Biochemist: Arginine stands out at this site on a putative hydrolase from Gordonia, recurring across its loops. Here are the sequences.

Target: MAMTTLDPHTALIVIDMQRGIALRDNLAPHPASEIIDRAGRLVDRFRTYGRLVVLVNVDAVPPGRTDRNAGAVRPRLSEESTEFIDEFAPEPTDLVVTKHSRSAFAGTGLADDLRSRGITQVVVVGIASGAGVESTARDAHEAGFNVTLPTDAMTDSIGERHAHSVREVFPEIAETGSTADLLELLDAAAQ

Starting minibinder: SSADALAQIYFAVALGDARNEEDVEDLIDWLKELYREGEATEEEFREFLDWLLQVLDHMKRRR

Predicted starting complex, target first:
Amino acid sequence: MAMTTLDPHTALIVIDMQRGIALRDNLAPHPASEIIDRAGRLVDRFRTYGRLVVLVNVDAVPPGRTDRNAGAVRPRLSEESTEFIDEFAPEPTDLVVTKHSRSAFAGTGLADDLRSRGITQVVVVGIASGAGVESTARDAHEAGFNVTLPTDAMTDSIGERHAHSVREVFPEIAETGSTADLLELLDAAAQ
Amino acid sequence: SSADALAQIYFAVALGDARNEEDVEDLIDWLKELYREGEATEEEFREFLDWLLQVLDHMKRRR
């Protein structure tokens, strides 16, 4: 399904392009280099046109028990591992959010910050499609934002998880399309 | 770098990439290799190993 609309006030939310996550070589369907390129082009275009870029890193996950974790005390992550990779170094006009869970909205105040800036639409990209990207997109939709997802600018460590999100989740909460289509909308809006 | 490798181990469990006992055992083997090669400190090794062993034990108990 093609993207139809670029709102006048759109933010780009870039999920977890950080050293401990983005430099892995086991990402699917898209390798890290493709996501770095595509998300980087979007970041550059948003900055050029004066649209808000939100850079998100993660330093923790929720502590609750799951089938795969007894809720044990986790080791500390180094500050280095949570740093944005050089390709996504923050600039003064960017908003930086450190999240402690899957969703960039959970406990961060992001929704209120975006509303205070008059943002009505968010574009979500990054890693991982079926984890932080999906959780963020769901929360954005629940918070009333128009959500747009260039699915070639996101990837996962589990290719089937990415495919499930794209096929079964994203159509109900967002408009999906390509990075190229979004870049065309951005360029057209700047005319 | 050693920080990058330790973070990859952390998120493999925390983000669900390690789906079963075999995956966690592979992470433990990787951690041991990092320690042998001097890429992880004794403190880092102990913290991560204790944690991974608890994860593995939890998975075993659910069977």

Structural biologist: All structures and binding effects here are computed judgments of a modelled interface, not measurements. Edited residues belong to the binder, and their contact partners to the target.

Biochemist: What happens with D17K, V55W and R62K?

Structural biologist: Asp17 pairs with target Arg24, Val55 grazes Arg68, and Arg62 pairs with Asp67. The candidate is predicted to be deleterious, so the start remains the baseline. Trp55 adds packing and Lys62 keeps its salt bridge, but Lys17 loses the Arg24 pairing, a plausible cost.

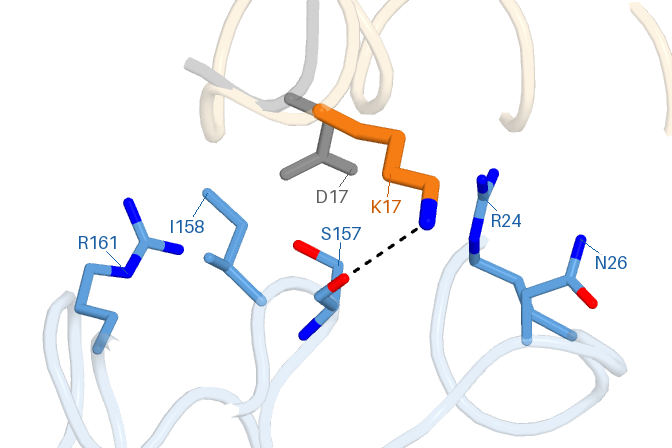
D17K near target Arg24 and Ser157, with the old side chain gray, the new orange and target residues blue. Only one of the repeated predictions is pictured each time, with dashes for its possible hydrogen bonds; some don't hold up in repeat predictions, and the text doesn't count them.

Biochemist: And F11W with D17E?

Structural biologist: Phe11 rests on target Ile21, Val58 and Leu77; Asp17 bonds to Arg24 and Ser157. The modelled interaction gets stronger, and both edits enter the baseline. Trp11's larger ring also reaches Val61, while the longer Glu17 adds a hydrogen bond to Asn26. Either could explain the gain.

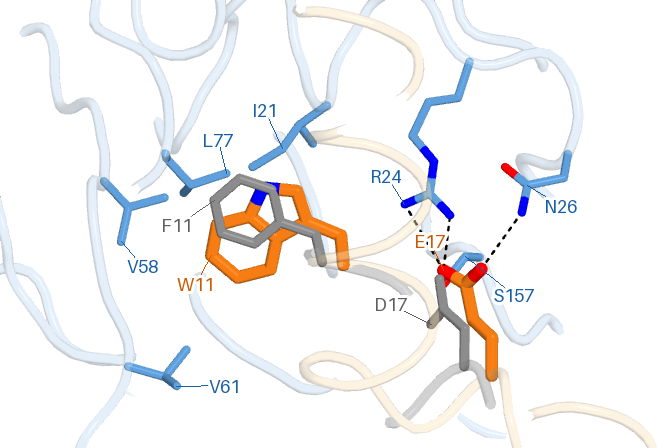
F11W and D17E among target Ile21, Arg24, Asn26 and Val61.

Biochemist: How about A7L, A18G, F48R and R62M?

Structural biologist: Ala7 sits against target Gly20, Ala18 brushes Arg68, Phe48 covers Pro75, and Arg62 pairs with Asp67. The calculation strongly disfavors this candidate. The Pro75 packing and Asp67 salt bridge fade, and although Leu7 reaches Ser81, the binder's N-terminus leaves Glu80. The cost may be shared.

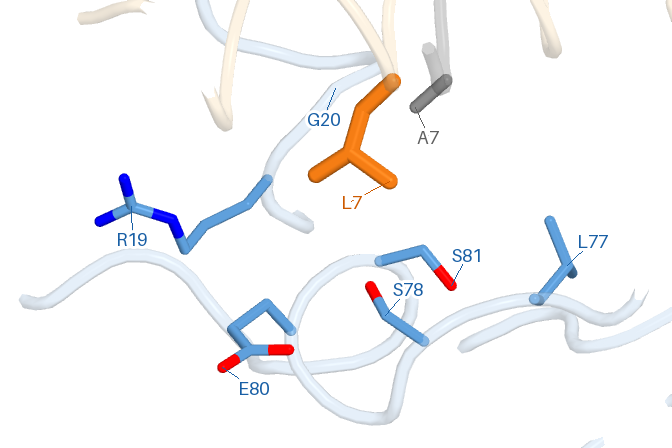
A7L beside target Gly20, Glu80 and Ser81.

Biochemist: What of A14E, L15F, K32E and V55I?

Structural biologist: In helix 1, Ala14 touches target Val61 and makes a backbone hydrogen bond to Arg102; Leu15 makes one to Arg161. Lys32 has no steady partner, and Val55 skims Arg68. The set is predicted to be beneficial and joins the baseline. Glu14 forms salt bridges with Arg74 and Arg102, and Phe15 packs against Ile21, Ala128 and Ala131. That charge matching and nonpolar burial probably matter most, since the other edits add no contacts.

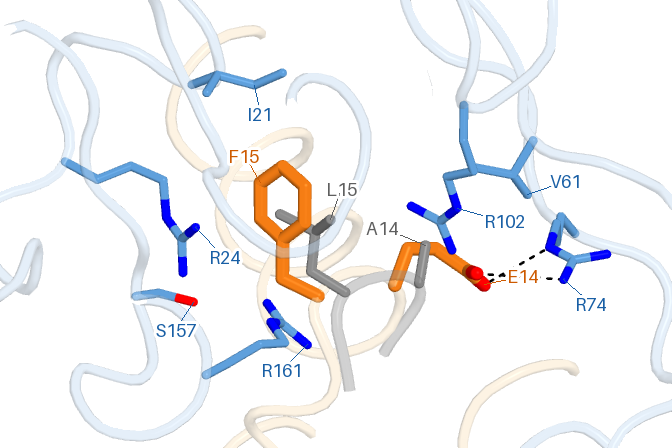
L15F and A14E near target Ile21, Arg74 and Arg102.

Biochemist: Suppose we make W11F, E14A, F15L and W51F?

Structural biologist: Trp11 and Phe15 flank target Ile21, Glu14 bridges Arg74 and Arg102, and Trp51 lies on Arg74 and Pro75. This comes out behind in the prediction. Phe51 keeps those partners, so helix 1, losing its Val61 packing, both those salt bridges and Phe15's contacts, is the likelier cause.

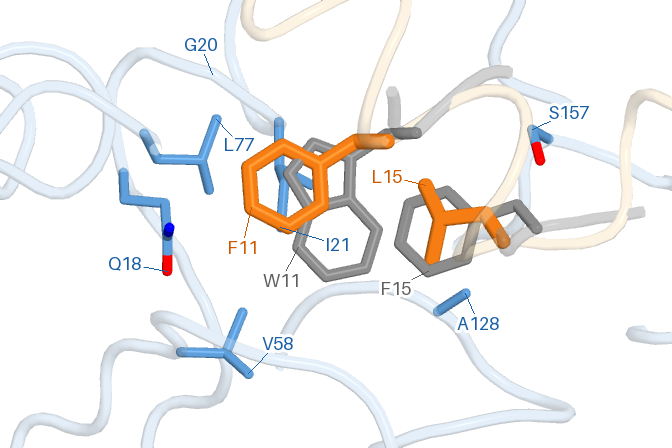
W11F and F15L near target Ile21, Val58 and Ala128.

Biochemist: What about A7K, A12V, A18K and R62K?

Structural biologist: Ala7 meets target Gly20, Ala12 and Ala18 graze Arg24 and Arg68 respectively, and Arg62 engages Asp67. The candidate scores far below the baseline. Lys7 bonds to Glu80's backbone, but binder Ser1 and Ala3 lose that residue. Extra positive charge may also suit this arginine-rich surface poorly.

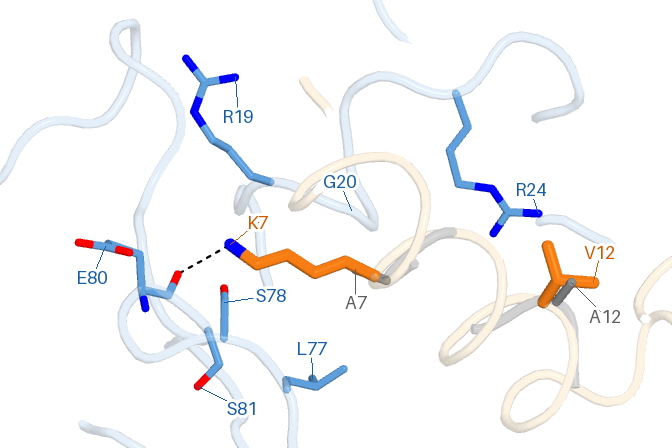
A7K and A12V near target Gly20, Arg24 and Glu80.

Biochemist: And A7V with R62Y?

Structural biologist: The old partners are again target Gly20 and Asp67. The modelled interaction weakens. Tyr62 finds no steady partner, and Val7 gains Leu77 and Ser81 while the N-terminus lets go of Glu80. Either loss could be responsible.

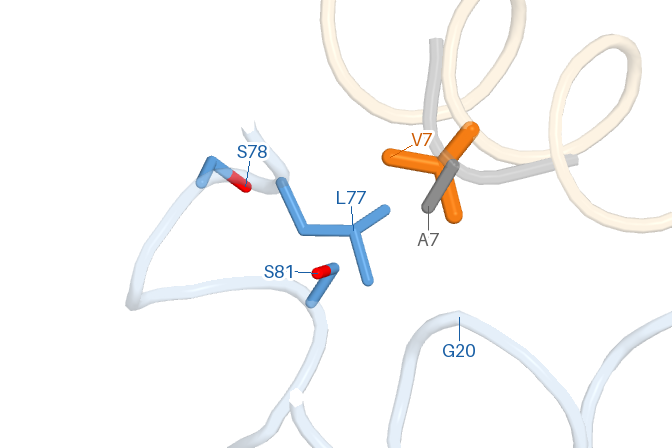
A7V beside target Gly20, Leu77 and Ser81.

Biochemist: How do E14Q and F48W fare?

Structural biologist: Glu14 pairs with target Arg74 and Arg102, and Phe48 rests on Pro75. The calculation disfavors them. Trp48 still covers the proline, whereas Gln14, similar in size to glutamate but uncharged, loses both salt bridges. That suggests the charge itself matters.

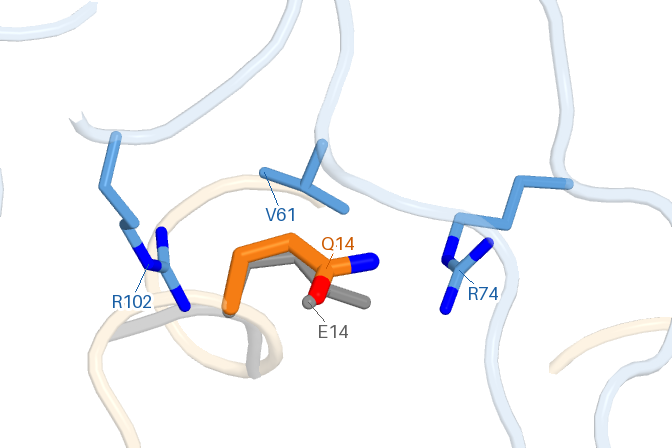
E14Q near target Val61, Arg74 and Arg102.

Biochemist: What about D4I, Q8N and H58N?

Structural biologist: Asp4 pairs with target Arg19 but sits near the like-charged Glu80. Gln8 leans on Arg24, and His58 touches Ala70 and bonds to Asp67's backbone. The candidate comes out ahead in the prediction and becomes the baseline. Ile4 trades its salt bridge for possible relief from repulsion, still packing on Arg19, while Asn8 makes little contact. Asn58's amide bonds to the backbones of both Asp67 and Arg68, perhaps securing that loop.

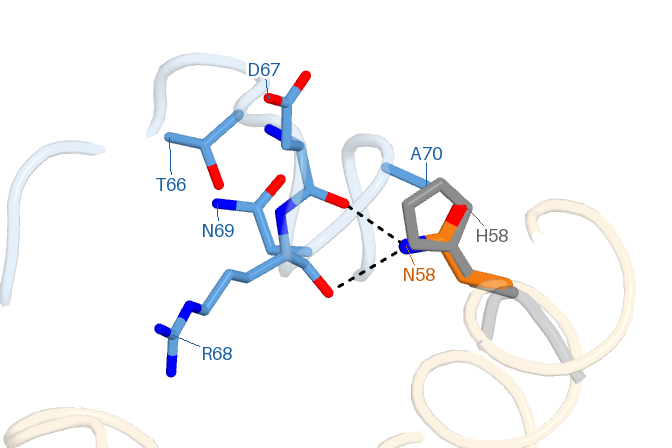
H58N beside target Asp67, Arg68 and Ala70.

Biochemist: And N8Q, W11F, E14G and F15Q?

Structural biologist: Asn8 skims target Gly20 and Arg24, Trp11 and Phe15 cover the patch around Ile21, and Glu14 holds Arg74 and Arg102. The modelled interaction gets much weaker. Gln8 gains a bond to Leu23's backbone, but Phe11 misses Val61, and positions 14 and 15 keep only backbone bonds. Glycine may also loosen the helix.

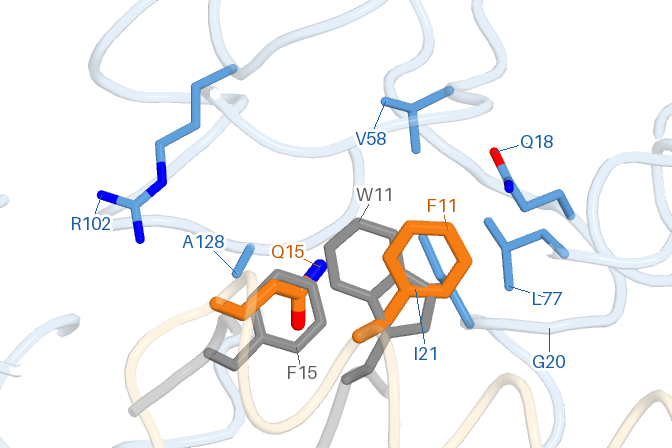
W11F and F15Q near target Ile21, Val58 and Ala128.

Biochemist: What do A7L and E43L do?

Structural biologist: Ala7 contacts target Gly20, and Glu43 pairs with Arg76. The combination is predicted to be deleterious. Leu43 has no steady partner, and with Leu7 the Ser1 and Ala3 contacts to Glu80 vanish. Every larger residue tried at 7 accompanies that loss, hinting at crowding.

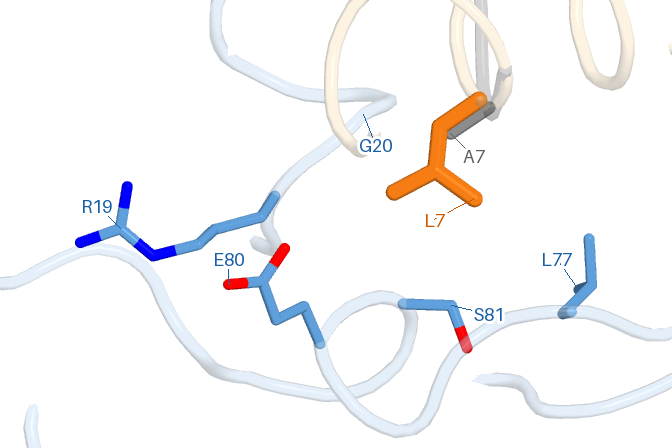
A7L near target Gly20, Leu77 and Glu80.

Biochemist: How about I55A and R61A?

Structural biologist: Ile55 touches target Asn69, and Arg61 just brushes Ala70. The change is predicted to be neutral, leaving the baseline in place. Neither alanine makes steady contact, so these side chains appear dispensable.

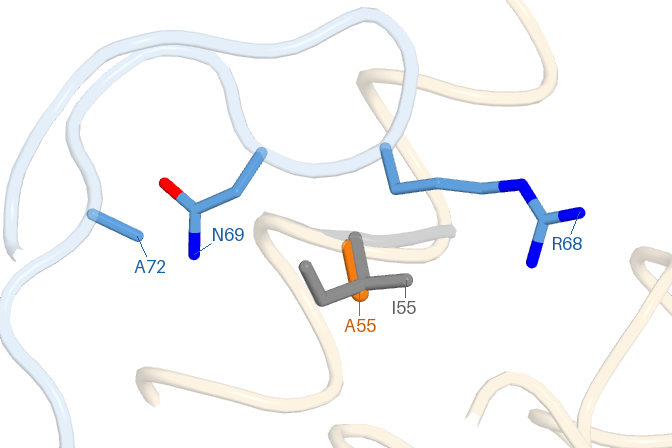
I55A near target Arg68, Asn69 and Ala72.

Biochemist: And S1R, E17W and F48V?

Structural biologist: Ser1 bonds to target Glu80, Glu17 to Arg24, Asn26 and Ser157, and Phe48 lies on Pro75. This falls far behind in the prediction. Val48 still touches the proline, but Arg1 has no steady partner and Trp17 merely rests on Asn26. The lost polar network probably contributes.

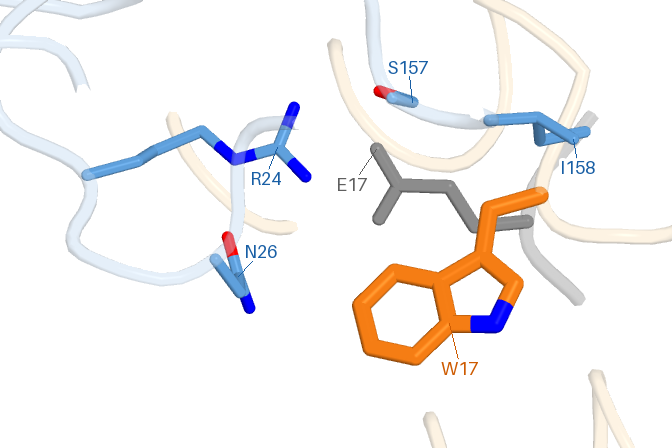
E17W near target Arg24, Asn26 and Ser157.

Biochemist: What of E17A with E47P?

Structural biologist: Glu17 holds that same network, while Glu47 touches target Pro75 and pairs with Arg76. The candidate scores below the baseline. Both salt bridges disappear, and binder Glu14 and Phe15 lose contacts too. Proline may also distort helix 3, so the causes are entangled.

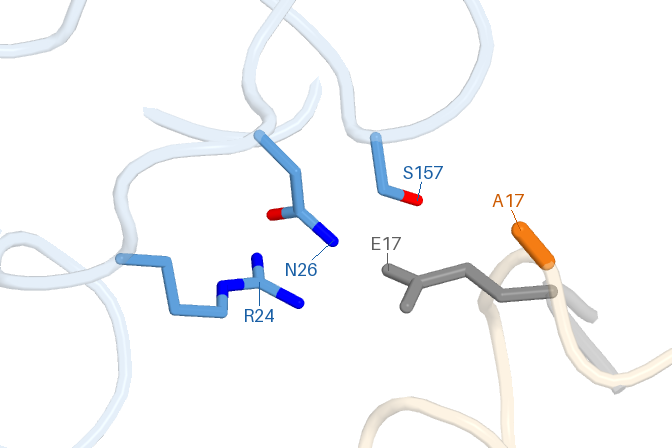
E17A near target Arg24, Asn26 and Ser157.

Biochemist: And E43Q with E47L?

Structural biologist: Both glutamates pair with target Arg76. The prediction is essentially unchanged, and the baseline stays. Neither replacement engages Arg76, so these salt bridges seem to add little. That points to the other changes in the earlier candidates that broke them.

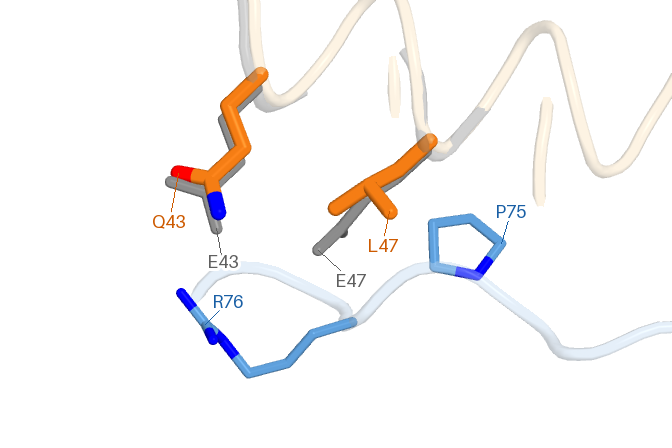
E47L and E43Q near target Pro75 and Arg76.

Biochemist: What happens with W11F, E14A and N58H?

Structural biologist: Trp11 reaches target Val61, Glu14 bridges Arg74 and Arg102, and Asn58 bonds to the Asp67 and Arg68 backbones. The calculation disfavors this reversion. Those contacts go, with His58 bonding to Thr66's backbone instead. Keeping binder Phe15 is apparently not enough to compensate.

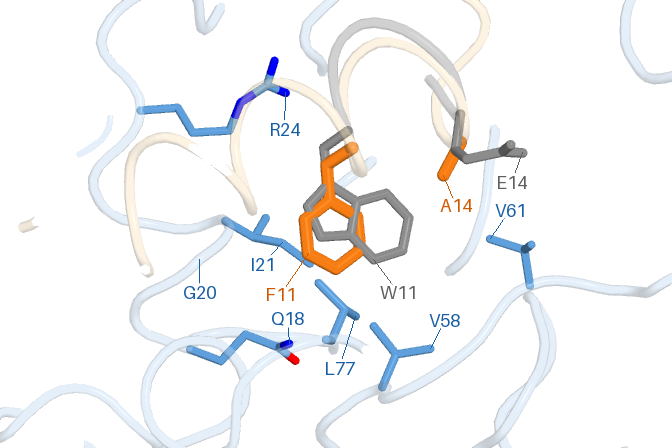
W11F and E14A near target Ile21, Val58 and Val61.

Biochemist: And E17Q, E47Y, F48G and W51M?

Structural biologist: Glu17 engages target Arg24, while Glu47, Phe48 and Trp51 gather around Pro75. The candidate scores far below the baseline. The model cannot place it reliably, so contacts offer no explanation, though removing two aromatics could undermine helix 3.

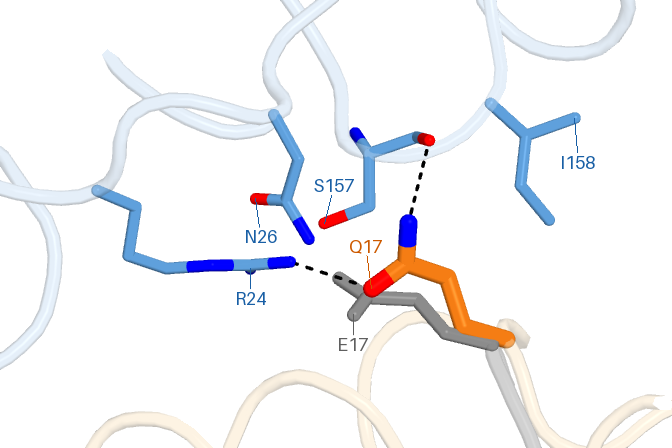
E17Q near target Arg24, Asn26 and Ser157.

Biochemist: Which design is best overall?

Structural biologist: The one carrying D4I, Q8N, F11W, A14E, L15F, D17E, K32E, V55I and H58N. It is predicted to bind far better than the start, with a confidently modelled interface.

Final sequence: SSAIALANIYWAVEFGEARNEEDVEDLIDWLEELYREGEATEEEFREFLDWLLQILDNMKRRR

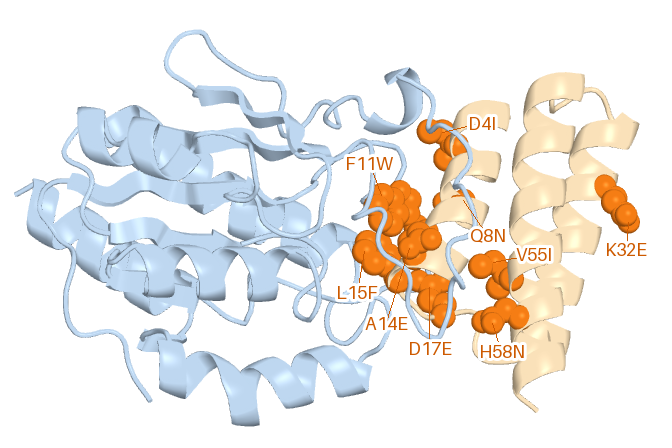
The final complex, target pale blue and binder pale orange, with side chains that differ from the start as orange spheres.

Biochemist: So what does this target want?

Structural biologist: The predictions favor large aromatics at binder positions 11 and 15, over the nonpolar patch around target Ile21, and glutamates at 14 and 17, facing Arg74, Arg102 and Arg24. They favor alanine at 7 against Gly20, retaining Phe48 and Trp51 over Pro75, and Asn58 and Arg62 along the Asp67 loop. Positions 43, 47, 55 and 61 look tolerant, proline aside. Since edits came in groups, individual assignments remain inferences, but the calculations argue against bulk at 7, losing the negative charge at 14 or 17, and stripping away the aromatic contacts.